Scientist: What surface does this 63-residue minibinder cover on 4a-hydroxytetrahydrobiopterin dehydratase from Pseudomonadota?

The target is: MSTLSTPHPARPLADWLHVHCQHLGEGHAWSVDEIEAQLDEFEYWSVEFDAKGERALTLWRQYAFANFEGVKLAVHAITHLADDEDHHPEVTFSYNRVKVRWNTHSASGITDNDWACAAKLDDALKHIG

The starting binder is: VPVVVVKRRDLQDLQDRFPDVELDVEPNGGGEWRVSAADPEKMRAVARALRRFQREVRRAAKQ

Modelled complex:
């Protein structure tokens, strides 16, 4: 129903801090060009694309820490954020690093939810490390 | 600490592009490397160069 490919203009990371995640289905996934433009505002984030470069699979970042204390704090922040937004990432962590992968399965791509959660996580973790 | 994660080819390209920047390089498993620079301005430049390279590779594969 809402399958418009209305442009998603790039916005500064801080603008996403006020965006609450909501259910987003088909038609809400960002295009590759929109994603590439938005990534310029998300300095250390990357997007994994499919083999043809036509579909975005995940929005991801790896955070590095001095030791496991930082990792524990980051994992707690991630789970708290996921619970608050009802939007859940894949998380891989080890002694001194945490990799977070966001996507919106119901839209088969990257949506506003993913950018909002990425921004909120960057904000939550900016003084850890 | 900001890092970028790269494959071996991209690591070589970053080292070639930034010969005067002391890059900290750590194994990340799976044939990947974590790369950082202590100077925040240099780190941002490294991250932007990697993004531009990856964008070029993606666009070339699409054609």
């Amino acid at each position: 129903m809402s399958t418009l490919s209305t442009p998603h203009p790039a916005r500064p990371l801080a603008d996403w801090l006020h965006v609450h995640c909501q259910h987003l289905g088909e038609g809400h996934a960002w295009s590759v060009d929109e994603i590439e433009a938005q990534l310029d505002e998300f300095e250390y984030w990357s997007v994994e694309f499919d083999a043809k470069g036509e579909r975005a699979l995940t929005l991801w970042r790896q955070y590095a820490f001095a030791n496991f204390e930082g990792v524990k704090l980051a994992v707690h922040a991630i789970t708290h954020l996921a619970d608050d937004e009802d939007h859940h990432p894949e998380v891989t962590f080890s002694y001194n690093r945490v990799k977070v992968r966001w996507n919106t399965h119901s839209a088969s791509g990257i949506t506003d939810n993913d950018w909002a959660c990425a921004a909120k996580l960057d904000d939550a973790l900016k003084h850890i490390g | 600490v900001p890092v970028v994660v790269v494959k071996r080819r991209d690591l070589q390209d970053l080292q070639d592009r930034f010969p005067d920047v002391e890059l900290d390089v750590e194994p990340n498993g799976g044939g990947e490397w974590r790369v950082s620079a202590a100077d925040p301005e240099k780190m941002r430049a490294v991250a932007r160069a990697l993004r531009r390279f990856q964008r070029e590779v993606r666009r070339a594969a699409k054609q």

Colleague: It covers an acidic stretch of helix, neighbouring loops and part of a sheet. All structures and outcomes here are computed predictions, not measurements. Each variant is compared with its parent, the best design so far.

Scientist: The binder's Val1 makes a backbone hydrogen bond with target Ala64. What does Val1Gln do?

Colleague: It is predicted to be damaging. No reliable pose emerges, but a longer side chain may disturb that backbone pairing.

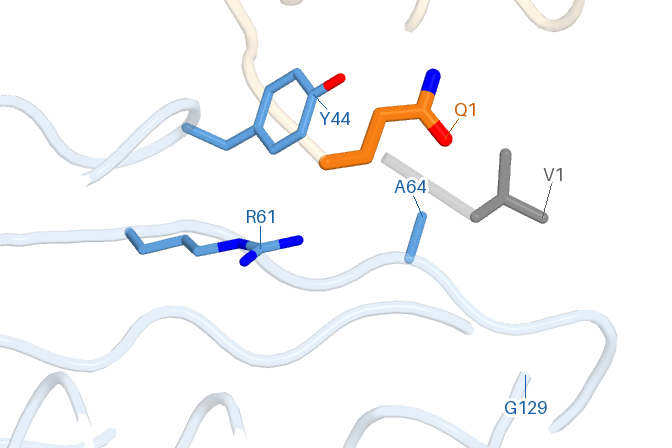
Val1Gln is overlaid on the parent's pose near target Tyr44, Arg61 and Ala64, with the old side chain gray, the new orange and target residues blue. These views use one predicted model apiece and draw its polar contacts as dashes; the description keeps to bonds found in a majority of the models.

Scientist: On the binder's second helix, Arg58 and Arg59 form salt bridges with target Glu36, and Arg58 rests against target Val32 and Phe49. What about Arg58Leu with Arg59Tyr?

Colleague: That variant is expected to be a much weaker binder. Its placement is uncertain, but neither new side chain can balance the glutamate's charge, a likely cost.

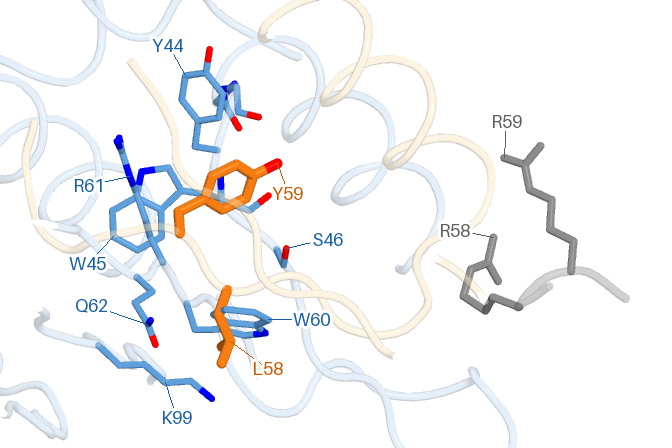
Arg58Leu and Arg59Tyr are overlaid on the parent's pose, with target Glu43, Tyr44 and Trp60 drawn.

Scientist: And Arg58Glu with Arg59Lys, at those same partners of Glu36?

Colleague: The pair is predicted to be severely damaging, leaving no dependable pose. Lysine stays positive, but glutamate at 58 probably repels target Glu36.

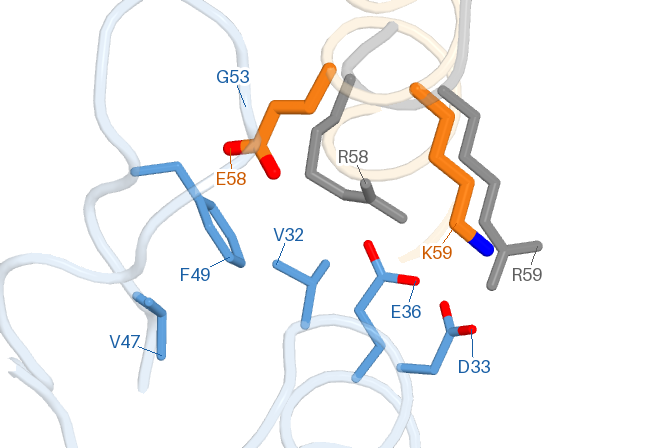
Arg58Glu and Arg59Lys appear on the parent's pose with target Asp33, Glu36 and Phe49.

Scientist: The binder's helical Arg55 bridges target Glu36 and Asp40 and bonds to Glu36's backbone. Lys62, in the binder's tail, has no steady partner. How does Arg55His with Lys62Tyr fare?

Colleague: Much weaker binding is expected. The new contacts are unclear, though histidine, shorter and mostly neutral, seems unlikely to span both acids.

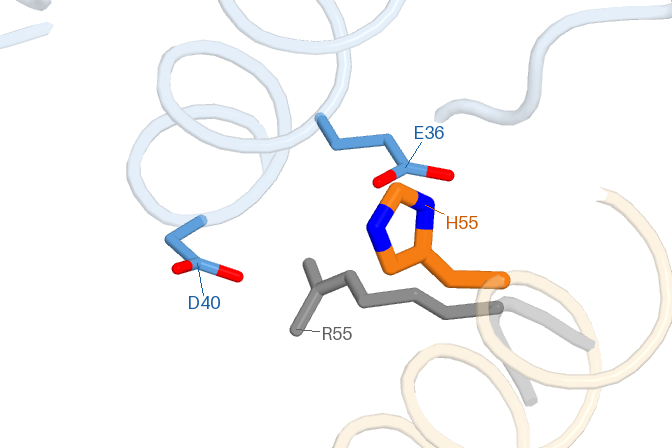
Arg55His is superimposed on the parent's pose beside target Glu36 and Asp40.

Scientist: Val5, on the binder's first strand, lies against target Trp60 and Gln62, while its helical Arg48 pairs with target Glu43. What of Val5Met with Arg48Tyr?

Colleague: Together they are predicted to be highly damaging. Without a trustworthy pose, crowding at the sheet and a lost salt bridge both remain possible causes.

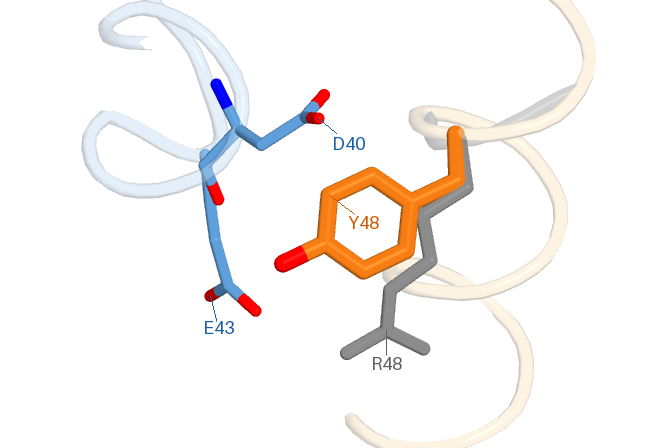
Arg48Tyr is shown on the parent's pose with target Asp40 and Glu43.

Scientist: Arg44, on the binder's second helix, leans on target Glu43. What does Arg44Ile do alone?

Colleague: It is expected to give a far weaker binder. The complex is poorly defined, but a branched, greasy side chain may suit neither the helix nor its acidic neighbour.

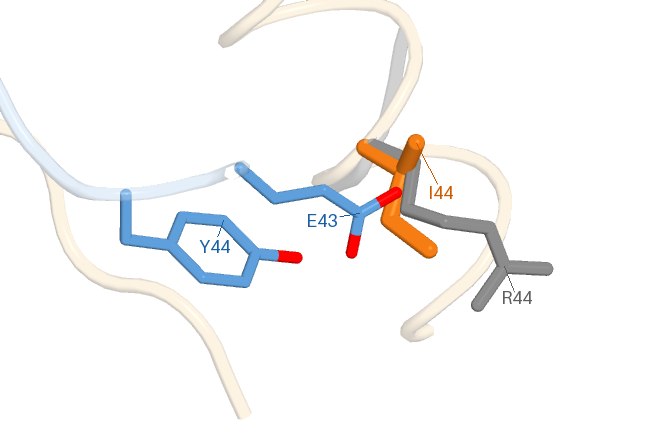
Arg44Ile is overlaid on the parent's pose near target Glu43 and Tyr44.

Scientist: What about Lys62Ala, at the binder's tail position that lacks a steady contact?

Colleague: This is predicted to be advantageous, and the variant becomes the parent. Ala62 makes a backbone-to-backbone hydrogen bond with target Lys52. Perhaps the small side chain lets the tail settle against that loop.

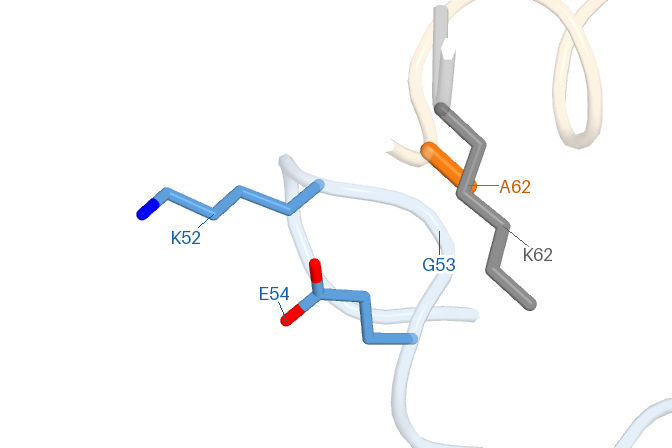
Lys62Ala is shown with target Lys52, Gly53 and Glu54.

Scientist: In this parent's helix, Arg51 touches target Leu39 and bonds to the backbones of Leu39 and Phe42, while Gln54 grazes target Ser46. What follows from Arg51Ile with Gln54Arg?

Colleague: A much weaker binder is expected, with no settled pose. Isoleucine's side chain cannot donate hydrogen bonds, which probably matters, though the effect of Gln54Arg is not separable.

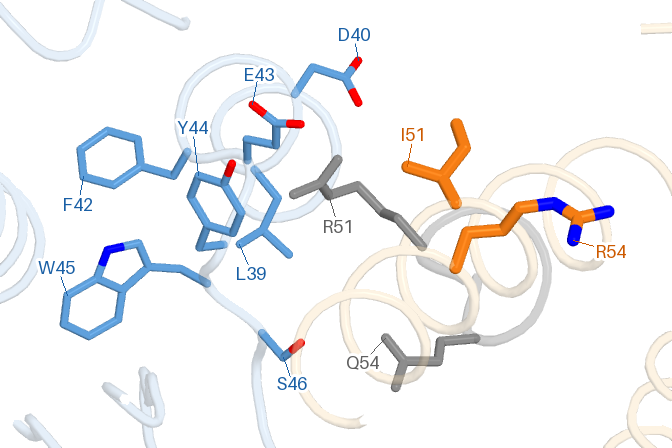
Arg51Ile and Gln54Arg appear with target Leu39, Phe42 and Ser46.

Scientist: Suppose Arg55His, at the bridge to target Glu36 and Asp40, comes with Gln63Trp at the binder's unengaged end?

Colleague: That is predicted to be very damaging, and the placement is unreliable. Both histidine variants fare badly, which points toward the loss of Arg55 without isolating it.

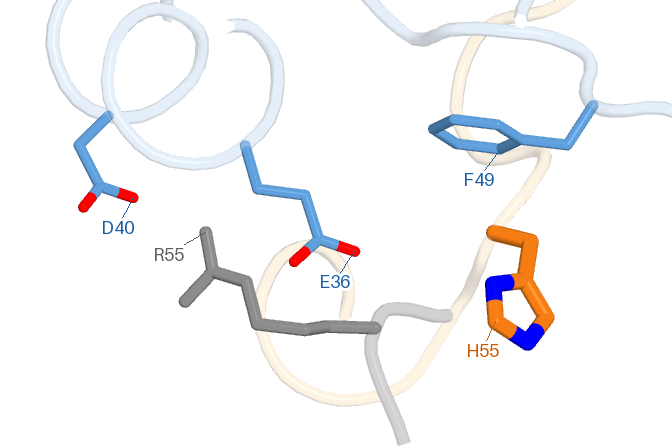
Arg55His sits on the parent's pose with target Glu36, Asp40 and Phe49.

Scientist: Binder Arg48 pairs with target Glu43, and Arg58 now adds a bond to target Gly53's backbone to its earlier contacts. How about Arg48Trp with Arg58Lys?

Colleague: Binding is expected to be far weaker. No clear pose shows why, but tryptophan gives up a charge, and lysine lacks arginine's flat, broad hydrogen-bonding tip.

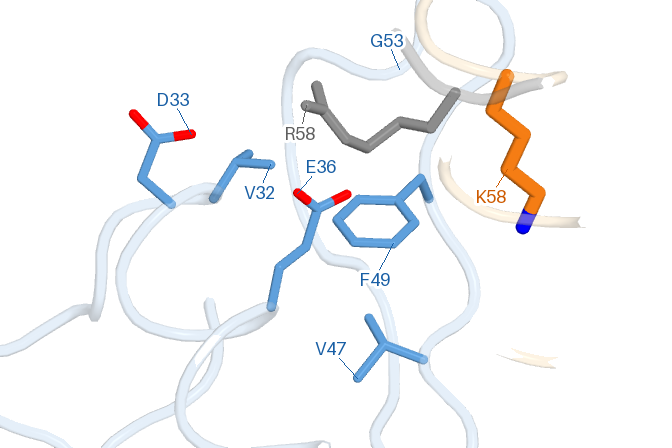
Arg58Lys is overlaid on the parent's pose near target Glu36, Phe49 and Gly53.

Scientist: Binder Arg51 holds the target backbone at Leu39 and Phe42, as Arg58 does at Gly53. What about Arg51Lys with Arg58Pro?

Colleague: These replacements are predicted to be severely damaging. The contacts are unresolved, but proline probably distorts the helix, and lysine may reach fewer backbone oxygens.

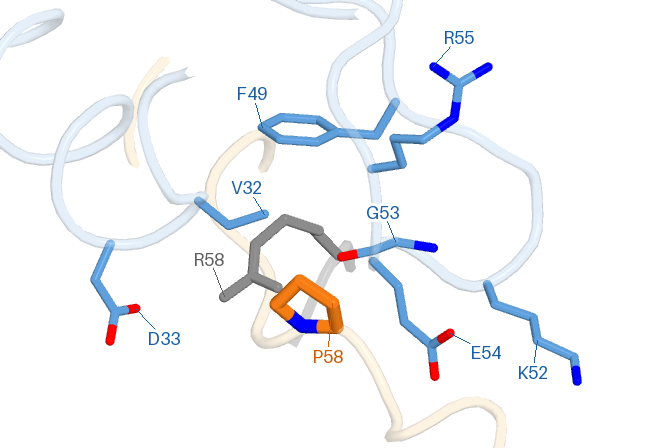
Arg58Pro appears on the parent's pose with target Val32, Phe49 and Gly53.

Scientist: Binder Arg44 rests on target Glu43, and Ala62 bonds to target Lys52. What happens with Arg44Ser and Ala62Arg?

Colleague: They are predicted to be tolerated, with about no change, so the parent stays. Ser44 hydrogen-bonds to Glu43, suggesting that a small polar residue can serve there. Arg62 trades the Lys52 bond for a salt bridge with target Asp33 and contact with Gly53. Meanwhile, binder Arg55 loses its Glu36 bridge and Arg58 its Val32 contact and Gly53 bond, so gains and losses may cancel.

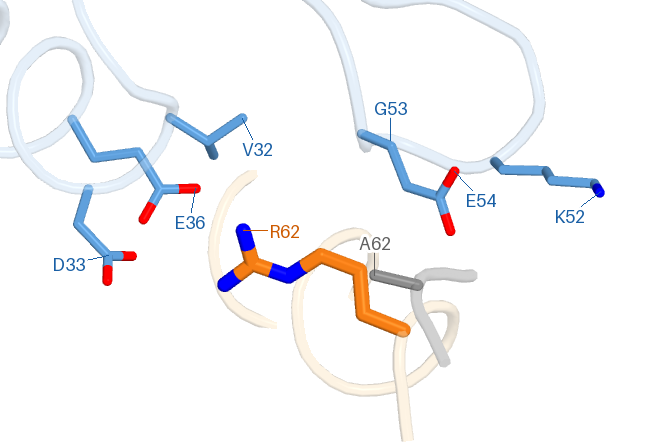
Ala62Arg is shown with target Asp33, Lys52 and Gly53.

Scientist: And Arg48Tyr with Arg55Tyr, where the binder pairs with target Glu43, Glu36 and Asp40?

Colleague: This variant is expected to be a much weaker binder and has no convincing pose. Neutral rings presumably cannot stand in for positive charges along this acidic patch.

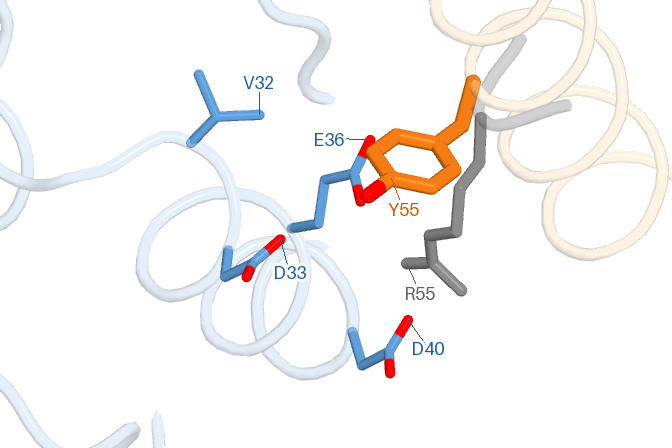
Arg55Tyr is superimposed on the parent's pose beside target Glu36 and Asp40.

Scientist: Val3, in the binder's opening loop, touches target Ala64. Arg34, on its third strand, lies against the similarly charged target Arg97. What do Val3Gly and Arg34Trp do?

Colleague: They are predicted to be advantageous, and both carry forward. Trp34 lies across target Gln62, Ala64 and Arg97, while Gly3 just brushes target Tyr44. Arg97 also gains a salt bridge with binder Glu26 and a hydrogen bond to binder Pro27's backbone. Exchanging repulsion for a broad aromatic face plausibly helps, though glycine may contribute.

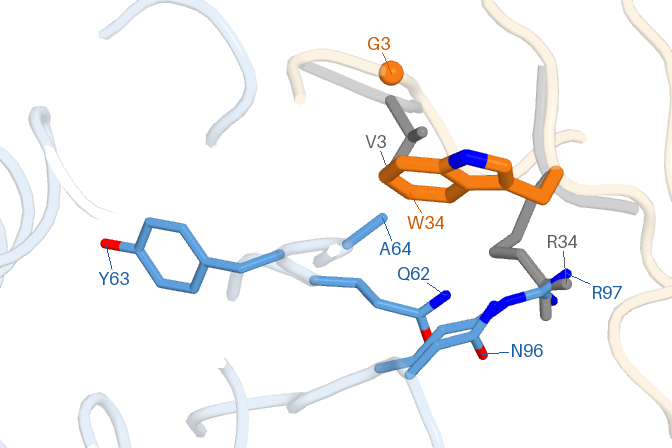
Arg34Trp and Val3Gly appear with target Gln62, Ala64 and Arg97.

Scientist: Binder Val1 still bonds to target Ala64, and Lys7, in a binder loop, has no lasting contact. What about Val1Gly with Lys7Asn?

Colleague: A stronger binder is expected, and it becomes the parent. Gly1 keeps the backbone bond, Asn7 finds no steady partner, and binder Arg58 loses touch with target Val32. These contacts do not explain the gain.

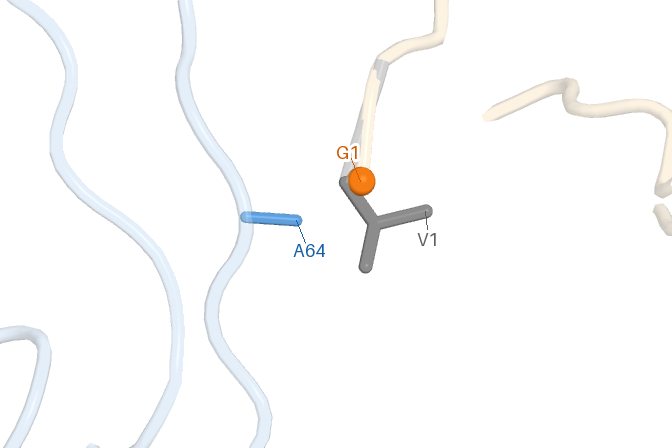
Val1Gly is shown beside target Ala64.

Scientist: Glu32, on the binder's third strand, skims target Lys99, and its helical Ala47 sits against target Tyr44. How does Glu32Asp with Ala47Met fare?

Colleague: It is predicted to be strongly damaging. Asp32 has no steady contact, while Met47 still meets Tyr44. Binder Arg55 and Arg59 gain bridges to target Glu36 and Asp33, respectively, but binder Gly1, Pro27 and Arg48 lose their links to target Ala64, Arg97 and Glu43. Methionine's bulk may shift the binder, although neither replacement is isolated.

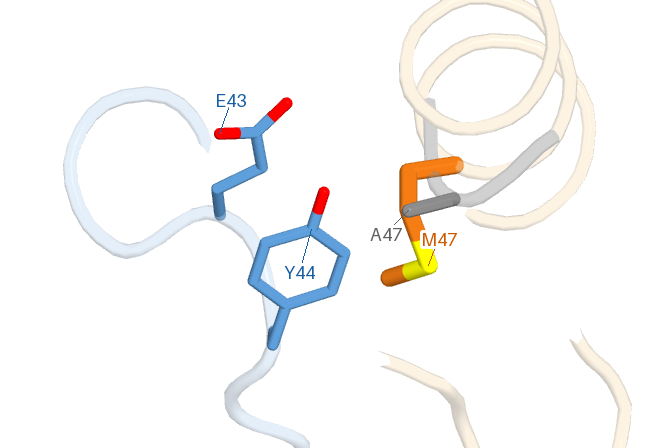
Ala47Met is shown with target Glu43 and Tyr44.

Scientist: Which design ranks highest overall?

Colleague: The one carrying Val1Gly, Val3Gly, Lys7Asn, Arg34Trp and Lys62Ala, expected to be a far stronger binder than the start.

Its sequence is: GPGVVVNRRDLQDLQDRFPDVELDVEPNGGGEWWVSAADPEKMRAVARALRRFQREVRRAAAQ

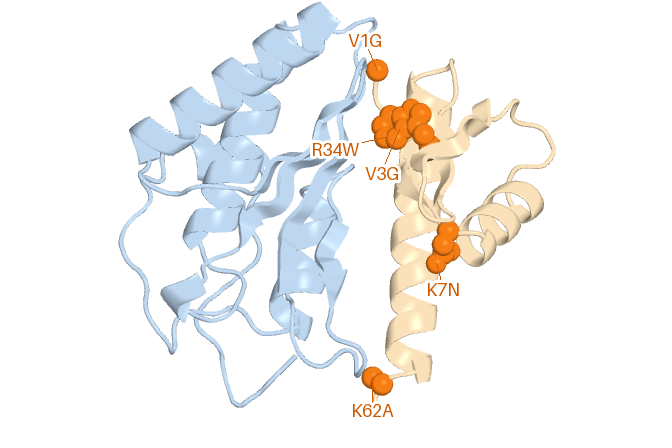
The final complex shows the target in pale blue and the binder in pale orange, with side chains that differ from the start as orange spheres.

Scientist: So what does this target want from a binder?

Colleague: The predictions favor a helix with arginines at 48, 55, 58 and 59 facing target Glu43, Asp40 and Glu36, plus Arg51 gripping the target backbone from Leu39 to Trp45. That evidence comes from paired replacements, so each arginine's share is uncertain.

Over the target's sheet, they favor binder Val5 against Trp60 and Gln62, and an aromatic residue at 34 beside Arg97, supported by the binder's polar Glu26 and Asn28. Small residues suit binder positions 1 and 62, where the backbone does the bonding. The predictions argue against stripping charge from those helix arginines, putting proline among them, placing a branched hydrophobic residue at 44 and, more tentatively, adding bulk at 47 against target Tyr44.